The target is a class I SAM-dependent methyltransferase from Streptomyces. The site lies mostly near the end of its sequence, where a helix rich in charged residues runs beside a beta strand.

Target sequence: MNVTETIEFLRSNALTFSARPGKLEVVHTMASRVEAAGVPGIFLEAGVAMGGSAIVIARTKARDRPLRLYDVFAMMPPPGDRDDEKSHADHTALLEGVVGREADRIYLEHSGDLLAFTRENMRRVGIDPDEAGIGFVKGLYEDTLRVDEPVAFAHIDCDWYDSVRLCVERIADRISPGGIVLFDDYVVYDGCRRAVHEWLGRDDRFRVIHADRTLAVQRTAG

The binder is a nanobody, numbered sequentially along the chain rather than by an antibody scheme.

Starting design: QVQLQESGGGLVQAGGSLRLSCAASGNLSGIIIMGWYRQAPGKEREFVAGIENSGLTDYADSVKGRFTISRDNAKNTVYLQMNSLKPEDTAVYYCAVMRLDLSPSPRNAFYWGQGTQVTVSS

Predicted starting complex, target first:
Amino acid sequence: MNVTETIEFLRSNALTFSARPGKLEVVHTMASRVEAAGVPGIFLEAGVAMGGSAIVIARTKARDRPLRLYDVFAMMPPPGDRDDEKSHADHTALLEGVVGREADRIYLEHSGDLLAFTRENMRRVGIDPDEAGIGFVKGLYEDTLRVDEPVAFAHIDCDWYDSVRLCVERIADRISPGGIVLFDDYVVYDGCRRAVHEWLGRDDRFRVIHADRTLAVQRTAG
Amino acid sequence: QVQLQESGGGLVQAGGSLRLSCAASGNLSGIIIMGWYRQAPGKEREFVAGIENSGLTDYADSVKGRFTISRDNAKNTVYLQMNSLKPEDTAVYYCAVMRLDLSPSPRNAFYWGQGTQVTVSS
């Protein structure tokens, strides 16, 4: 199964919140650029849920490229005080089951053990979650996201201000020159956008290489 | 290739108001957001307010309800209305533009103005 077929499978089975074309394709494109350039380090994703984008990353990476997947693998935590009313309303709607998309319903149905569900979804597309260099790291980012090796590609899909800010604090110094950080929620969630703006206002090592529904930044050589 | 010119800074008493302006010129293609950052002596530069092309705005918690950002797209100018000023608002205020950079000579995510001093006396 190639990447295009993989994305079609995920969308057809509502195993991704990225049903509209664009977001998953950008995930593939950015990870591919990193692989083509031979950028050293691991791949990582913060915010895995049902495994949609994680599966695209796993299909795209070189077999021996380590991929670390960070999530609570359960119902997503609530937004904080620094997230807007839309963020809180979206989370409340999901928590109460007042949602209109099939992906939301499937997520809620499996929210008791998303880790097992994500691993099974990988098998359904022919990815062995125990072989392809994939590591699952269950828990809060405060407790688990500690990276002491280079990072070549990071997909930040954890929605809320505090989560995005923490991820950046923990990984920014680890991004190899030429490495890419992709922010899934840059347009949709104010808290993500604010965390990114605060970081980039203090960090001169990155340039913006993509800005269409998501934001990708690349570590410059200098 | 983006030039940013701030104006409107100055000395004001606590509780007063100032309006900052920032005119952008040069290569304005690919602008994502225009906004304001500030830096007090001995502190890191911090985000104050930003406005996207869509009109969506964002504010630091310390200024919400007191500061308002707006933009005149025809003039490529962004404004920061600062009301109920406090001594802790004293800083150099920088206009900032984030723009898409696909150039062969990579640059930082932000272009910066020269800054304008705002001083709030107690």

All structures and binding effects here come from computation, not measurement.

At the start, the nanobody's CDR3 loop lies along the target strand, F206 to A211, while CDR2 and several framework residues face the helix around R193 to R202. CDR1 touches both. Each variant is made from the best design so far, the template, and compared with it.

The first variant is Y59→N + R99→S + L102→Y. In the template, Y59 of CDR2 grazes target R194, while in CDR3, R99 grazes target V208 and L102 rests on I209. The combination is computed to be highly unfavorable. No reliable binding pose emerges, so there are no new contacts to inspect and no single change can be blamed.

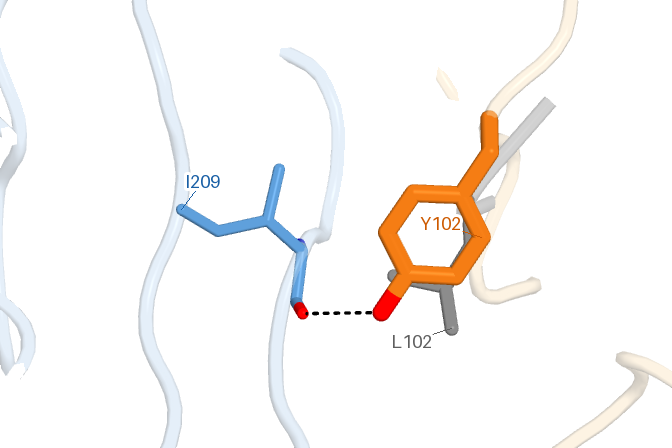
L102→Y beside target I209, with the old side chain in gray, the new one in orange and the target in blue. Dashes in these pictures mark polar contacts in a single prediction; a bond that most other predictions lack is treated as absent in the text.

In L56→D + D101→M + F110→L, the old residues are a leucine brushing target R193, an aspartate bonded backbone to backbone with V208, and a phenylalanine covering L200 and G201. By the score, this variant is far inferior. It cannot be placed confidently on the target; altering two CDR3 contact points together may unsettle the loop.

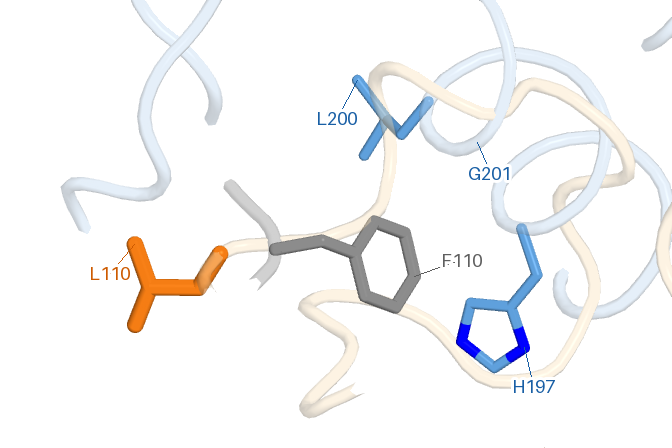
F110→L overlaid on the template's pose, with target H197, L200 and G201.

I33→P + D101→R + L102→Y replaces residues that meet target H197, V208 and I209, respectively. It is computed to be strongly unfavorable, and its position on the target is uncertain. Proline could distort CDR1, or the larger side chains could disturb CDR3.

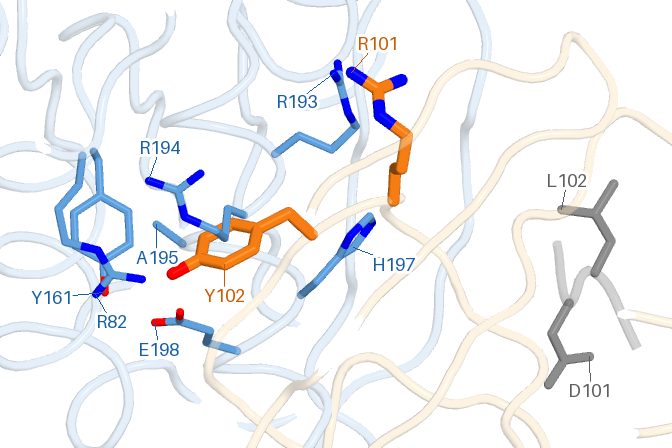
D101→R + L102→Y on the template's pose, with target residues including R193, R194, H197 and E198.

L100→I + A109→W stays within CDR3. L100 lies across target V208, I209 and H210, and A109 touches L200 while making a backbone hydrogen bond with F206. The pair is far inferior by the score and yields no dependable pose. Tryptophan plausibly lacks room where the backbones come so close, though the branching of isoleucine could also matter.

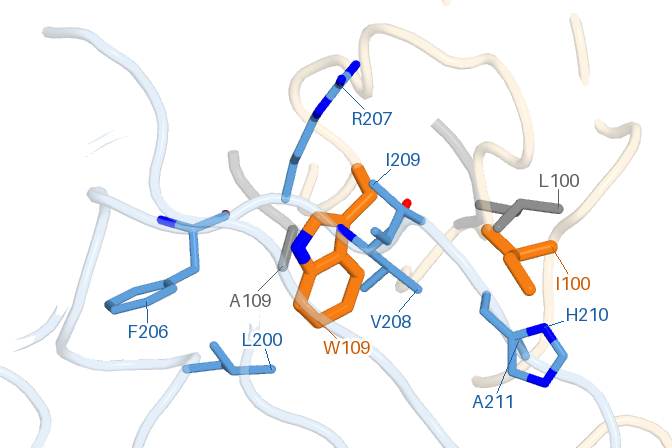
L100→I + A109→W on the template's pose, with target L200 and F206 through A211.

D58→E lengthens a CDR2 side chain that forms a salt bridge with target R194 and sits near the like-charged D190. The change is computed to be favorable, and the variant becomes the template. E58 remains near D190 but now pairs with R193, leans on R194 and hydrogen-bonds to H197. The extra reach seems to outweigh the loss of packing between binder D61 and target R82.

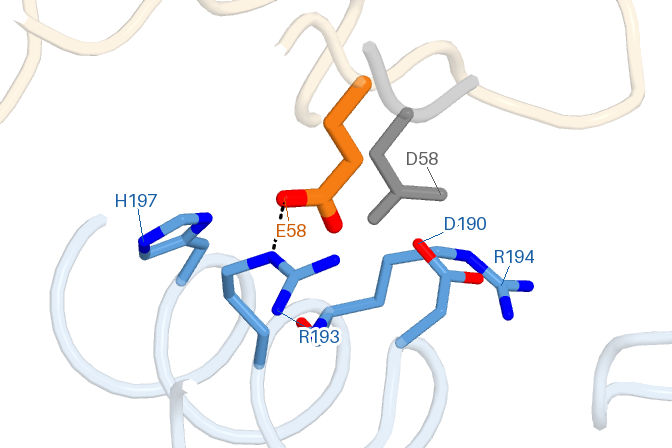
D58→E among target D190, R193, R194 and H197.

Next comes E52→L + E58→D + N108→R. Both glutamates form salt bridges with target R193, and N108 touches D204 and hydrogen-bonds to its backbone. This variant is superior by the score, and all three changes carry forward. L52 now lies against R193, the restored D58 keeps a salt bridge to it, and R108 only skims the target. Binder M98 also gains contact with target L215. Arginine has a hydrocarbon stem and a charged tip, so a leucine and an acid may suit it better than two acids, although no change is isolated here.

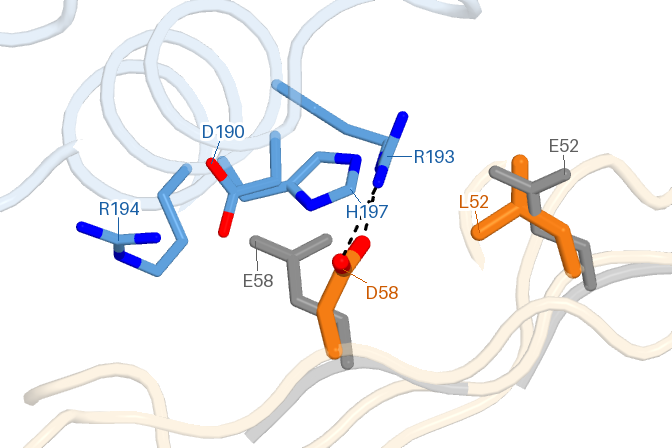
E52→L + E58→D with target D190, R193, R194 and H197.

S103→K + A109→I alters two small residues that hydrogen-bond to the target strand, at R207 and F206. The result is computed to be very unfavorable, with no trustworthy pose. As with tryptophan, crowding at position 109 is a reasonable guess, but the lysine may contribute.

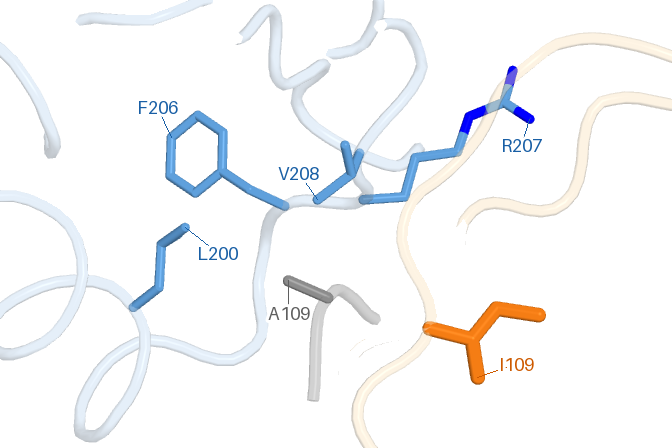
A109→I on the template's pose, with target L200, F206, R207 and V208.

Y59→M + L102→K changes the tyrosine that grazes target R194 and the leucine resting on I209. By the score it is inferior. M59 stays as peripheral as the tyrosine, while K102 hardly reaches R207 or I209. Binder D101 trades a backbone hydrogen bond to target R207 for a salt bridge, and binder M98 and P106 lose some packing. Poorer hydrophobic cover of the strand is the likely cost.

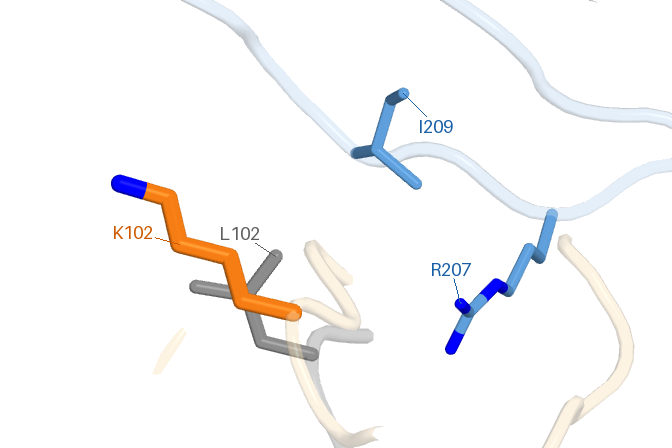
L102→K beside target R207 and I209.

L56→V shortens a side chain in slight contact with target V187 and R193. The computed effect is neutral, so the template stays. Valine still brushes R193, and there was probably little to lose at this edge.

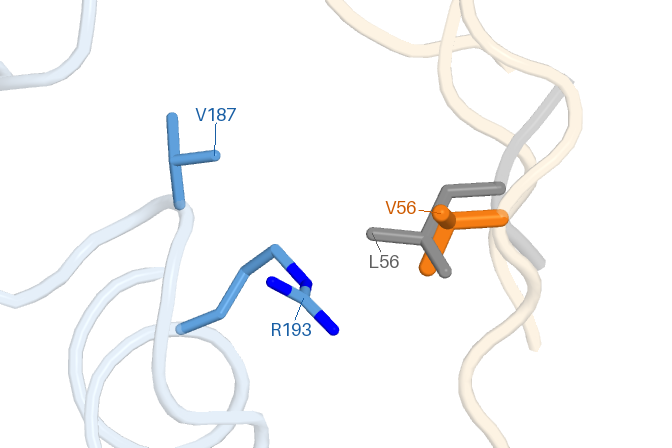
L56→V near target V187 and R193.

In I33→T + P106→A + R108→L, the isoleucine sits on target H197, the proline sits on R207, and the arginine skims D204, F206 and R207. The variant is about level with the template and is not kept. T33 holds the H197 contact and A106 loosens from R207, while L108 settles on target D204 and binder R107 on T220. Small gains and losses may cancel.

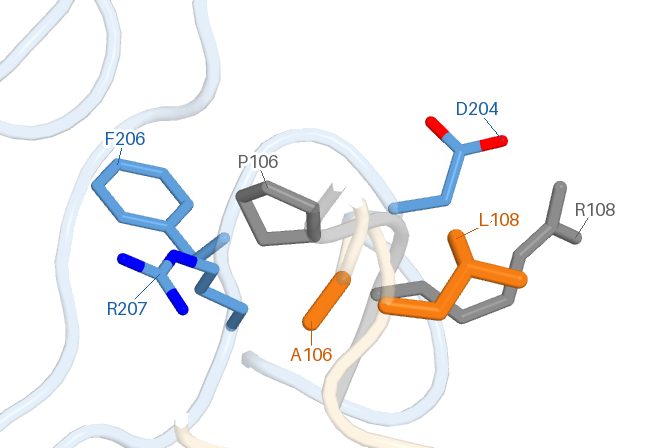
P106→A + R108→L with target D204, F206 and R207.

L52→D puts an acid in place of the leucine lying against target R193. It is computed to be unfavorable. Despite the nearby positive charge, D52 makes no lasting contact, and binder M98 loses target L215. Glutamate could reach R193 and leucine could cover it, but aspartate appears too short for one job and too polar for the other.

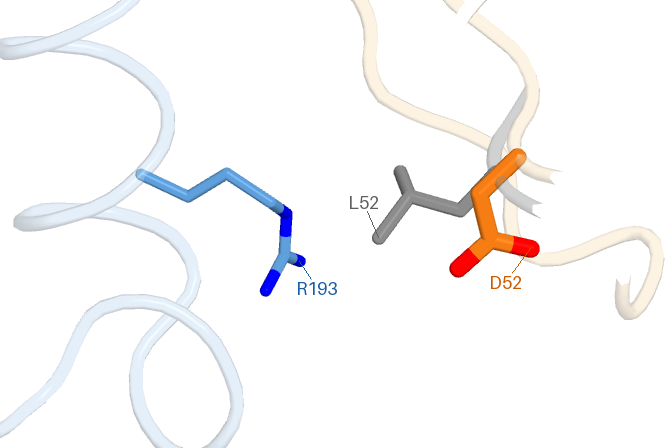
L52→D beside target R193.

I32→V trims a CDR1 residue that touches target V208 and A211. The score is essentially unmoved, and I32 stays. Valine keeps A211 and meets Y186 instead of V208, apparently an even exchange of nonpolar contacts.

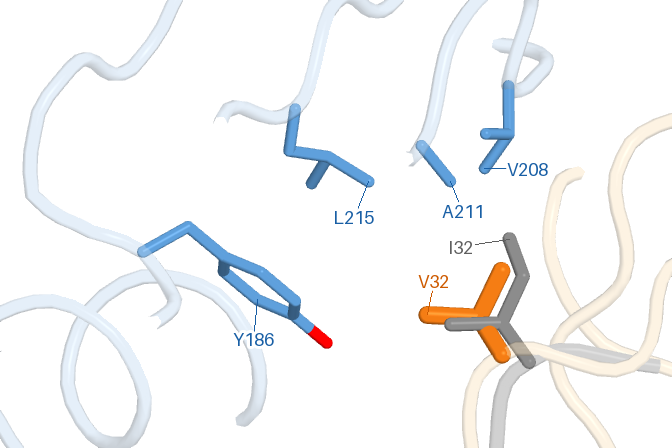
I32→V with target Y186, V208, A211 and L215.

D58→W + M98→W + R108→V replaces the acid paired with target R193, a methionine nestled among H197, V208 and L215, and a loosely engaged arginine. It is far inferior by the score, and no convincing pose is found. Losing the salt bridge or overfilling the space between helix and strand could each be responsible.

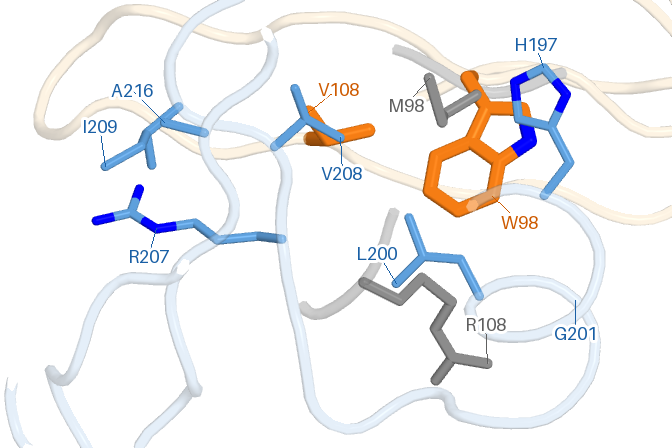
M98→W + R108→V on the template's pose, with target residues including H197, L200, R207 and V208.

M98→L + P104→G + F110→M involves that same methionine, a proline with no steady target contact, and the phenylalanine over target L200 and G201. Together they are computed to make little difference, and the template stands. L98 keeps only V208, and M110 only L200. G104 gains a backbone hydrogen bond to target R207 as binder D101 and S103 lose theirs, and D101 forms a salt bridge there instead. The loop seems to regain about what it gives up.

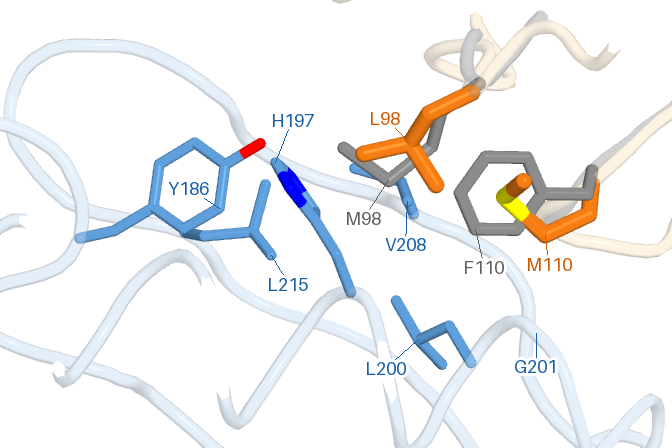
M98→L + F110→M with target Y186, H197, L200, G201, V208 and L215.

I33→M + F110→I swaps hydrophobic residues, one touching target H197 and the other L200 and G201. The pair is computed to be favorable and becomes the template. M33 still meets H197, and I110 keeps only L200. Elsewhere, binder L52 gains target Y186, and binder K64 is no longer close to the like-charged R194. The changed residues' own contacts do not explain the gain, which may reflect a subtle reseating of the nanobody.

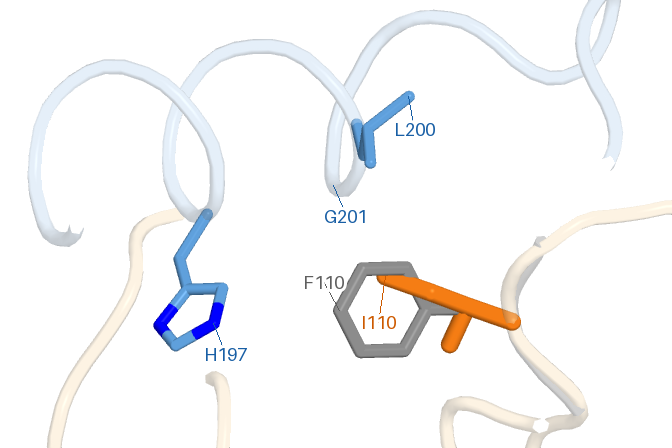
F110→I beside target H197, L200 and G201.

R107→Y changes a CDR3 residue at the fringe of target D204 and T220. By the score it is a near tie, and arginine stays. Tyrosine is just as loosely engaged, which suggests that this side chain contributes little.

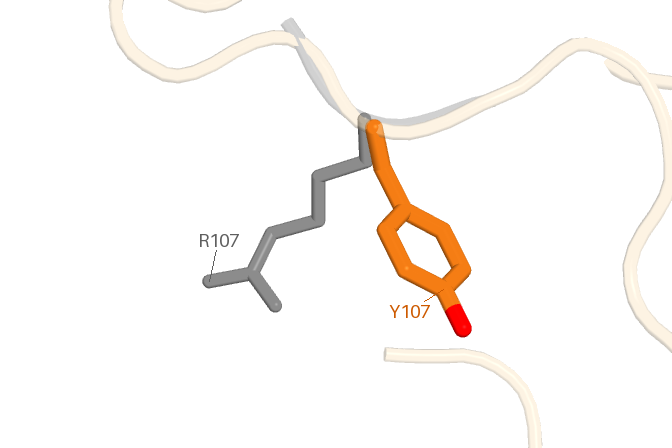
R107→Y, with no target residue near enough to be drawn.

S103→T adds a methyl group to a residue making a backbone hydrogen bond with target R207. The change is computed to be neutral and is not adopted. Threonine keeps the bond, presumably because so small an addition leaves the backbone in place.

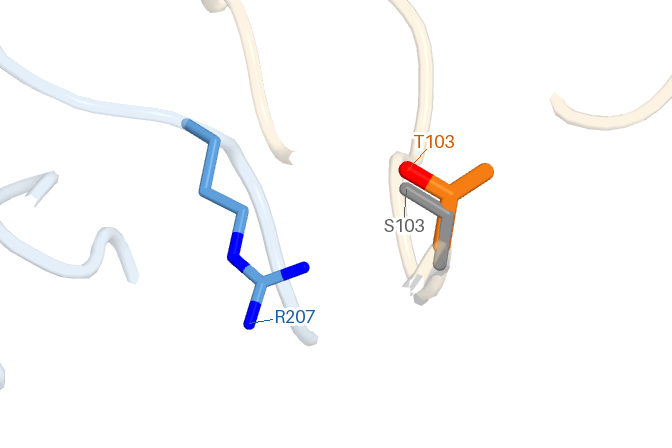
S103→T beside target R207.

The best design overall carries I33→M + E52→L + N108→R + F110→I. It is far superior to the start by the score, and its interface is predicted with confidence.

Final design: QVQLQESGGGLVQAGGSLRLSCAASGNLSGIIMMGWYRQAPGKEREFVAGILNSGLTDYADSVKGRFTISRDNAKNTVYLQMNSLKPEDTAVYYCAVMRLDLSPSPRRAIYWGQGTQVTVSS

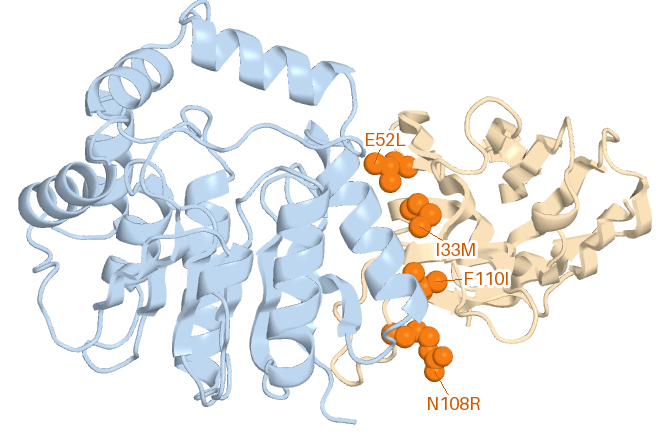
The final complex, with the target in pale blue, the binder in pale orange and side chains that differ from the start as orange spheres.

The predictions favor a binder that holds both strand and helix. Along the strand, binder D101, S103 and A109 supply backbone hydrogen bonds, while nonpolar L100 and L102 cover target V208 to H210. Medium-sized hydrophobic side chains suit binder positions 32, 33, 98 and 110, around target A211, H197, V208 and L200. On the helix, target R193 is well served by leucine at binder position 52 and an acid at 58. Framework Y37, F47 and W112 add aromatic packing and E44 pairs with target R202, though none of these is varied.

Binder positions 56 and 107 look tolerant of the changes tried. The predictions argue against aspartate at 52 and, less firmly because the changes come in groups, against bulk at 109, tryptophan at 58 or 98, proline at 33, replacing D101, and lysine or tyrosine at 102.